A nanobody against Vibrio vulnificus UPF0231 protein VV2750

The starting design is a nanobody that sits against a mostly helical face of its target, the UPF0231 protein VV2750 from Vibrio vulnificus. Every structure and outcome here comes from computation, not from experiment.

Starting design: QWQLVESGGGLVQAGGSLRLSCTASGFTISEYIMGWYRQTAGNEREWVAFIATGDGTLYADSVKGRFTISRDNAKNTVYLQMNSLKPEDTAVYYCAAFDEDDIYEYHWGQGTPVTVSS

Target: MDYEFKKNILDGHYYCHCSMDHEIVGRWVQEEIGKESTKIAQVLALIVAARSNPTEELCLNGTEISLMICGDEVTVQDNALLHSYELEAESEFELYDCESVACCGLEDFEQLIQQWQLFVRR

Folding the sequences together gives this model.
Amino acid sequence: MDYEFKKNILDGHYYCHCSMDHEIVGRWVQEEIGKESTKIAQVLALIVAARSNPTEELCLNGTEISLMICGDEVTVQDNALLHSYELEAESEFELYDCESVACCGLEDFEQLIQQWQLFVRR
Amino acid sequence: QWQLVESGGGLVQAGGSLRLSCTASGFTISEYIMGWYRQTAGNEREWVAFIATGDGTLYADSVKGRFTISRDNAKNTVYLQMNSLKPEDTAVYYCAAFDEDDIYEYHWGQGTPVTVSS
């Protein structure tokens, strides 16, 4: 998973763009976490908890995008995906949509969060 | 030198309550992710609760609704309020501190034993 960080001086917003198949991870970072040091600290605490309890499913529900960690796998999912019951019933095709859900390794995710923390503190 | 000292453990009846304390010296707890772990004989340490530097809290499923982590920065002390105790809560409880900048570097207290009788 590759990523790029930008601060737009004109609007004051911080952007996180993740590479192919991980675009929703970047959206989650910029929209649910942002530059809030308390939210970043909570995510870091969740990572430590996941390493300590690898069989437990640990969740951080966002307003629009939610995070789950189980073992060494991190899942980021748009909350609207849970409301797509009609797609399940009417479609025989798996919908491949990296804008709605993505998975990555816990080590890669931790590195992303630590690098984001460094970026927004500067 | 860094030190974490737990206290408040003991023997309590099932359904009872106990409050653990962890006092830090050599560093300021408000700048750390503080937490509690527990360990039963023959098992690895199990995470119980964390309090992040912004006072956001996280709990293991087995203790949600029963345990509350808090801190008093003026006393440099972290607490674990344990209510509705069950025999399966019997363990040695350890305080831990994690630096946000290096979460692989962490410190443990000595542990305080808790026994919950049925």

Numbering runs sequentially along each chain, without an antibody scheme. The binder's I33, F50, A52, L58, F98 and I103 cover a target helix from A41 to A49. Framework residues Y37, W47 and D61 meet target S52, N53 and E56, while CDR3 reaches target R51, E110, Q117 and R121. Each variant is made from, and compared with, the best design so far, called the template.

1. Q: Binder L58, in CDR2, rests on target A45 and L46. Would the L58Y variant bind more weakly than the template, or more strongly?

A: Far more weakly, by prediction, and the swap is dropped. No reliable binding pose emerges. The site probably lacks room for a tyrosine ring.

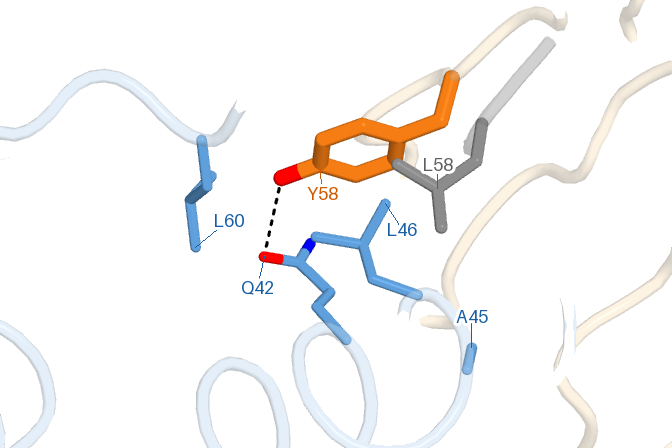
L58Y is shown near target Q42, A45, L46 and L60, with the old side chain gray, the new one orange and target residues blue. Throughout, dashed lines are the polar contacts of just the one model drawn; the text follows the consensus of the predictions, so the two can differ.

2. Q: In CDR3, D101 forms a salt bridge with target R121. If we swap in D101E, does the binder hold on any differently?

A: Not really; the predicted hold is similar, so D101 stays. Glutamate keeps the bridge, while neighboring E100 loses its own. Either acid seems adequate.

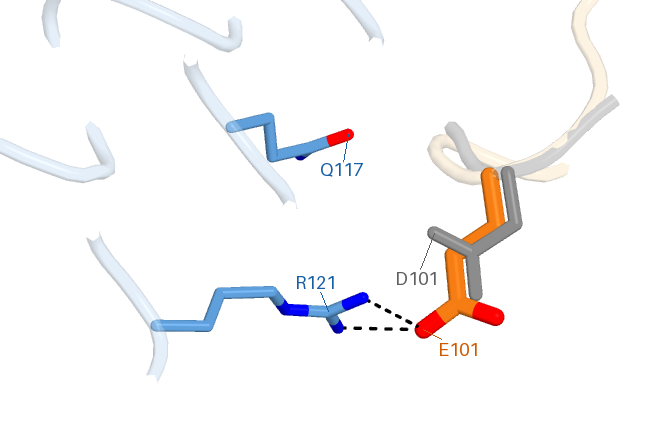
D101E is shown with target Q117 and R121.

3. Q: A52, in CDR2, touches target A41. What does A52I do to affinity?

A: It raises the predicted affinity, and this variant becomes the template. Isoleucine reaches target Q42 as well as A41, although binder Y37 loses target S52. The larger side chain probably fills space that alanine leaves open.

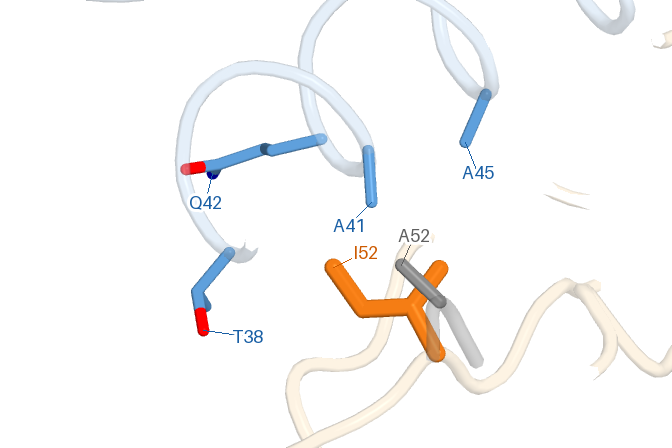
A52I is shown with target T38, A41, Q42 and A45.

4. Q: M34, in CDR1, has no lasting contact with the target. Would the M34L variant bind more weakly or more strongly?

A: Probably neither; the predictions are roughly equal, and M34 stays. Leucine does not engage the target either, which may explain the indifference.

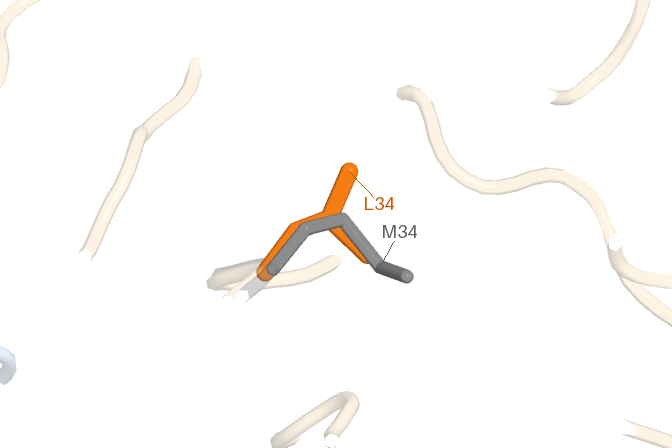
M34L is shown, with no target residue close enough to draw.

5. Q: I52, in CDR2, lies against target A41 and Q42. With I52T, does the grip change?

A: Not appreciably in the prediction, so I52 remains. Threonine touches the same residues. A branched side chain larger than alanine may be enough here, even a partly polar one.

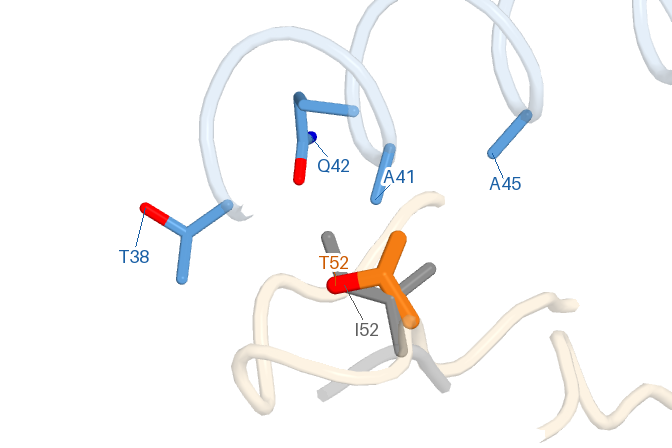
I52T is shown with target T38, A41, Q42 and A45.

6. Q: E100, in CDR3, touches target A41 and makes a backbone hydrogen bond with target Q117. What does E100P do to affinity?

A: Computed affinity rises, and P100 joins the template. The backbone bond survives, and binder D101 gains a hydrogen bond to Q117, though some packing against target A41 and L44 disappears. Proline may steady the loop in a useful shape.

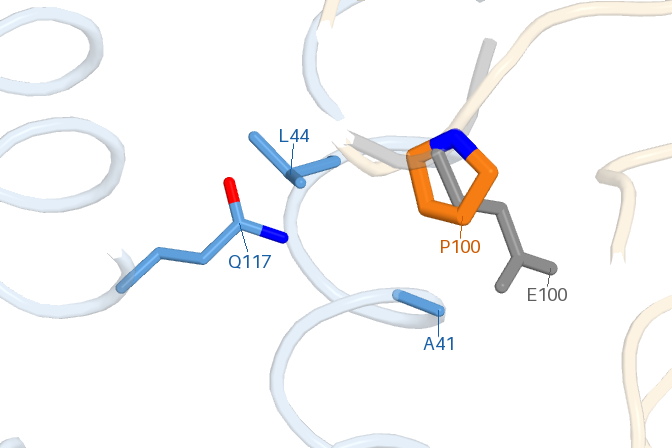
E100P is shown with target A41, L44 and Q117.

7. Q: F50, in CDR2, covers target A45, V48 and A49. Would F50S weaken binding or strengthen it?

A: It weakens predicted binding greatly, so F50 stays. The variant cannot be placed on the target with confidence. Small, polar serine presumably leaves bare the hydrophobic patch that the ring buries.

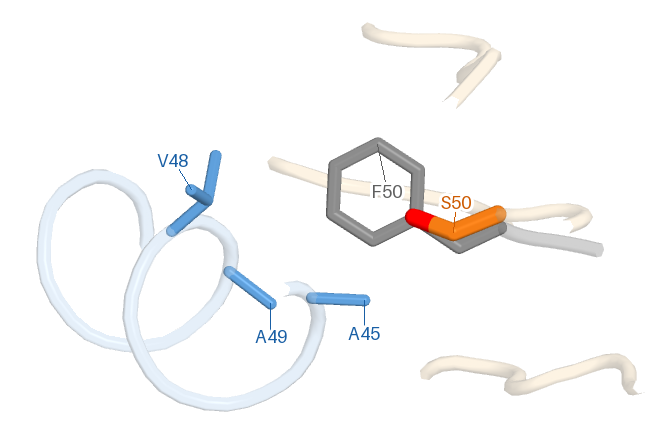
F50S is shown with target A45, V48 and A49.

8. Q: I103, in CDR3, nestles against target L44, V48 and E110. If we swap in I103L, is the hold any different?

A: The modelled hold is much as before, and I103 is kept. Leucine meets the same partners, suggesting that either branching pattern fits.

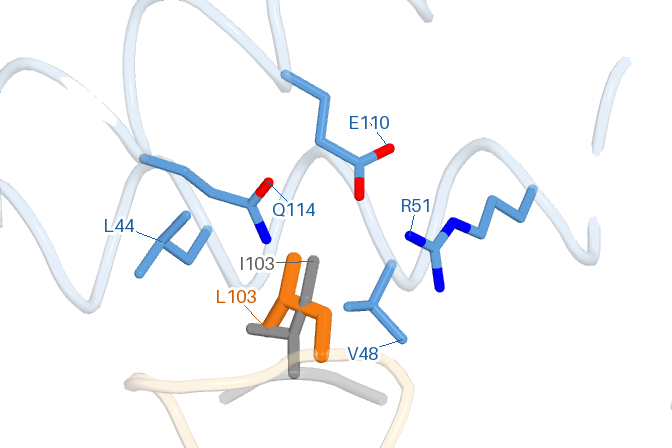
I103L is shown with target L44, V48, R51, E110 and Q114.

9. Q: P100, in CDR3, has a backbone hydrogen bond with target Q117. What does P100L do to affinity?

A: It lowers predicted affinity slightly, so proline stays. Leucine touches target A41, but both it and binder D101 now lack hydrogen bonds to Q117. Added packing apparently does not quite repay that loss.

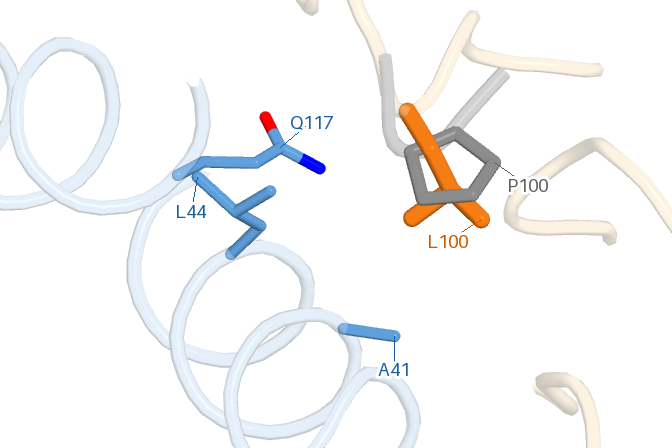
P100L is shown with target A41, L44 and Q117.

10. Q: G56, in CDR2, makes no consistent target contact. Would the G56V variant bind more weakly or more strongly?

A: More strongly, the prediction says, and it becomes the template. Valine leans on target Q42, and binder I52 regains target A41. The gain plausibly comes from extending the packed surface along the helix.

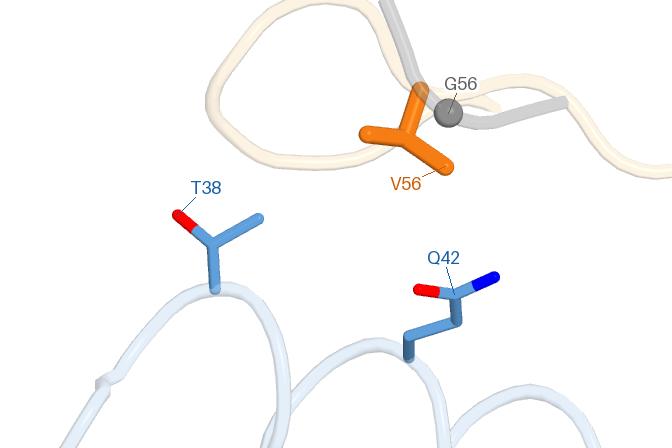
G56V is shown with target T38 and Q42.

11. Q: In CDR3, Y104 hydrogen-bonds to target E110, while Y106 has no stable target partner. If we swap in Y104R and Y106L together, does the binder hold on differently?

A: Yes, it is predicted to hold on better, and both swaps enter the template. R104 forms salt bridges with target E107 and E110, despite lying near the positive target R51, and L106 touches target V48. Charge pairing, hydrophobic packing or both could help; this variant cannot separate them.

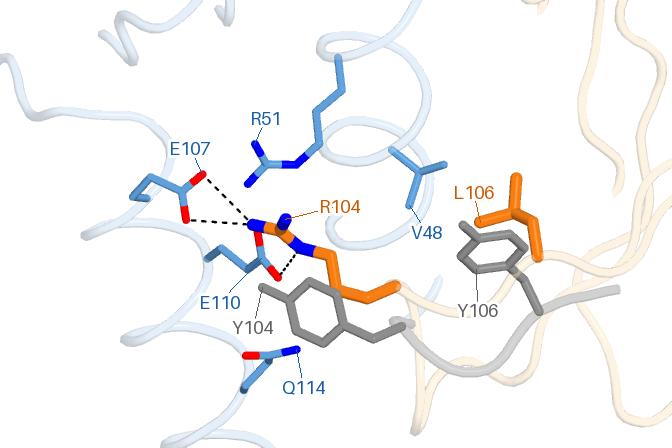
Y104R and Y106L are shown with target V48, R51, E107, E110 and Q114.

12. Q: F98, in CDR3, sits on target A45 and V48. What does F98V do to affinity?

A: Nothing meaningful; computed affinity holds steady, and F98 stays. Valine keeps only V48, while binder L58 picks up A45. A ring seems dispensable here.

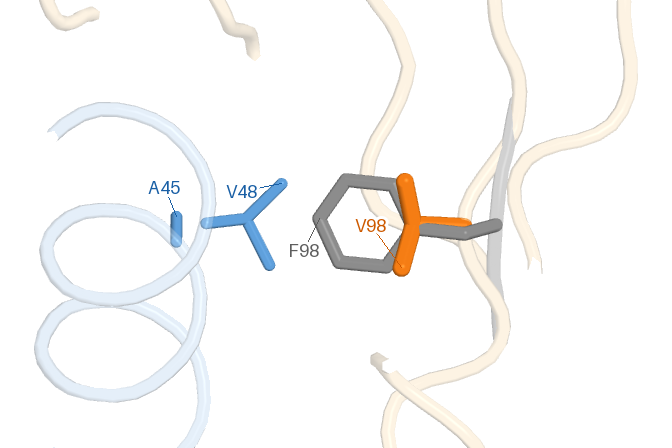
F98V is shown with target A45 and V48.

13. Q: In CDR3, P100 now touches target A41, and D101 bonds with target Q117 and R121. Would a variant with P100H and D101E bind more weakly or more strongly?

A: Probably neither; predicted binding is about equal, and the template stands. H100 touches A41 and hydrogen-bonds to Q117, while E101 keeps only the R121 salt bridge. The pair seems to share out the same jobs differently.

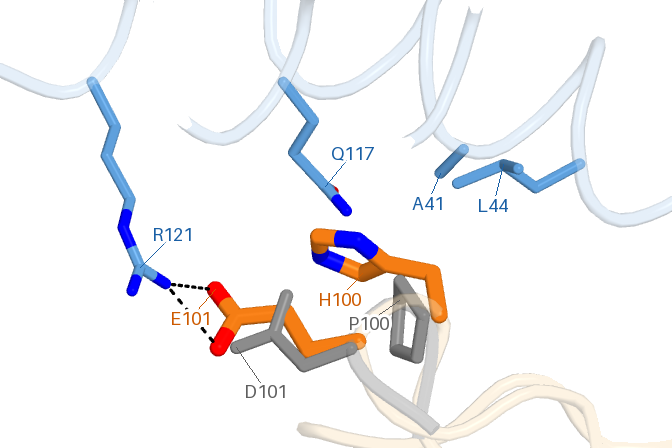
P100H and D101E are shown with target A41, L44, Q117 and R121.

14. Q: T53, in CDR2, hydrogen-bonds to target T38, and R104, in CDR3, pairs with target E107 and E110. With T53S and R104Y, does the grip change?

A: Not really, as modelled, and neither swap is kept. Serine preserves the T38 bond. Tyrosine lies against target R51 and E110 and hydrogen-bonds to E110 and Q114, perhaps offsetting the lost salt bridges. This hints that L106 matters in the earlier paired gain, though the accompanying T53S prevents a clean test.

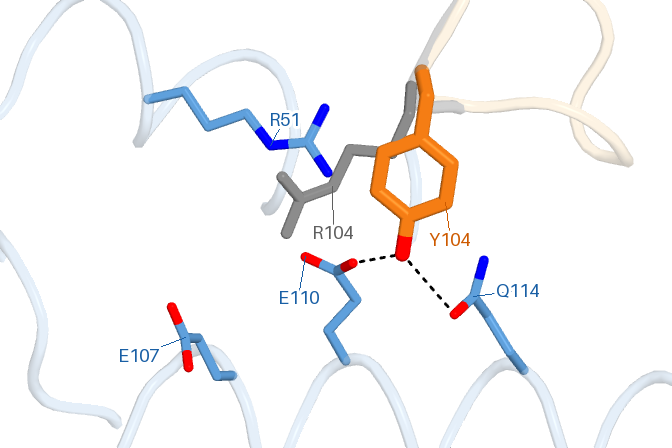
R104Y is shown with target R51, E107, E110 and Q114.

15. Q: D55, in CDR2, has no persistent target contact. What does D55S do to affinity?

A: Expected affinity hardly moves, and D55 remains. Serine also finds no partner, so this charge appears to matter little.

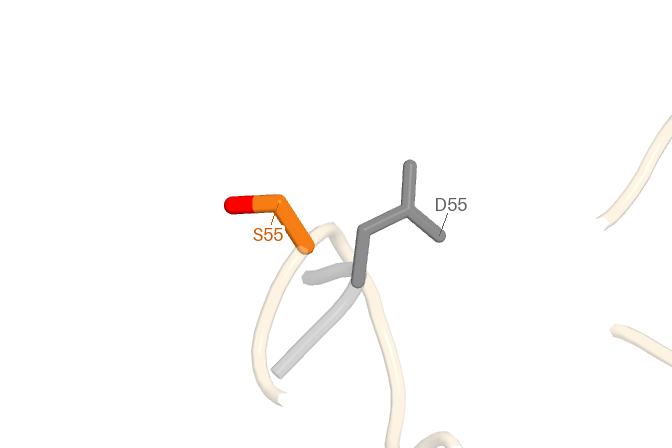
D55S is shown, with no target residue near enough to draw.

16. Q: T57, in CDR2, does not regularly touch the target. Would T57P weaken binding or strengthen it?

A: Most likely neither; the predictions are alike, and T57 stays. Proline makes no lasting contact, and the shifts among nearby contacts seem to cost little overall.

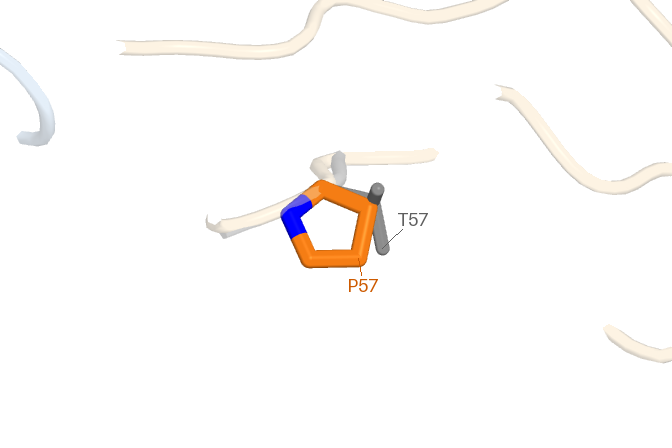
T57P is shown, with no target residue within drawing range.

The best design overall is variant 11, which carries A52I, G56V, E100P, Y104R and Y106L. Its interface is modelled with confidence, and it is predicted to bind far better than the start.

Final design: QWQLVESGGGLVQAGGSLRLSCTASGFTISEYIMGWYRQTAGNEREWVAFIITGDVTLYADSVKGRFTISRDNAKNTVYLQMNSLKPEDTAVYYCAAFDPDDIRELHWGQGTPVTVSS

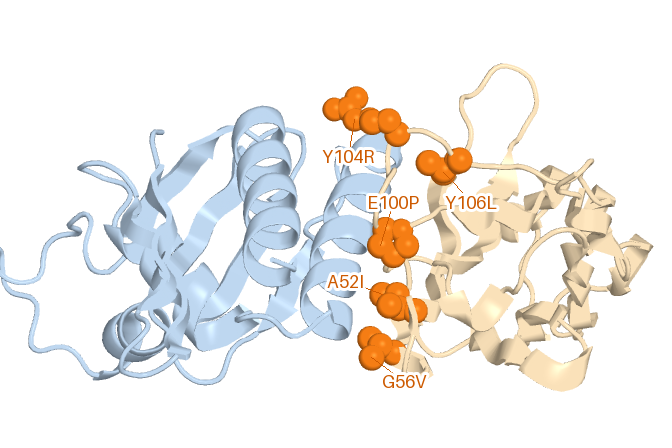
The final complex is shown with the target pale blue, the binder pale orange and side chains that differ from the start as orange spheres.

What does this target want from a binder? The predictions favor close hydrophobic cover of its alanine-rich helix. That means keeping binder F50 over target A45, V48 and A49, and binder L58 against target L46. They also favor isoleucine or threonine at binder position 52 and valine at 56, both reaching target Q42. Framework W47 and D61 contact the target in the first and final designs, but no variant tests them.

In CDR3, the predictions favor proline at 100 over glutamate and, slightly, over leucine, with histidine comparable when paired with E101. Either acid at 101 pairs with target R121. Nonpolar side chains suit the area around target V48: phenylalanine or valine at binder position 98, isoleucine or leucine at 103, and possibly leucine at 106. At 104, arginine or tyrosine can engage target E110.

The swaps tried at binder positions 34, 55 and 57, which lack steady contacts, offer no predicted gain. What the predictions most disfavor is disturbing the central fit, with a small polar residue at binder position 50 or a bulky ring at 58.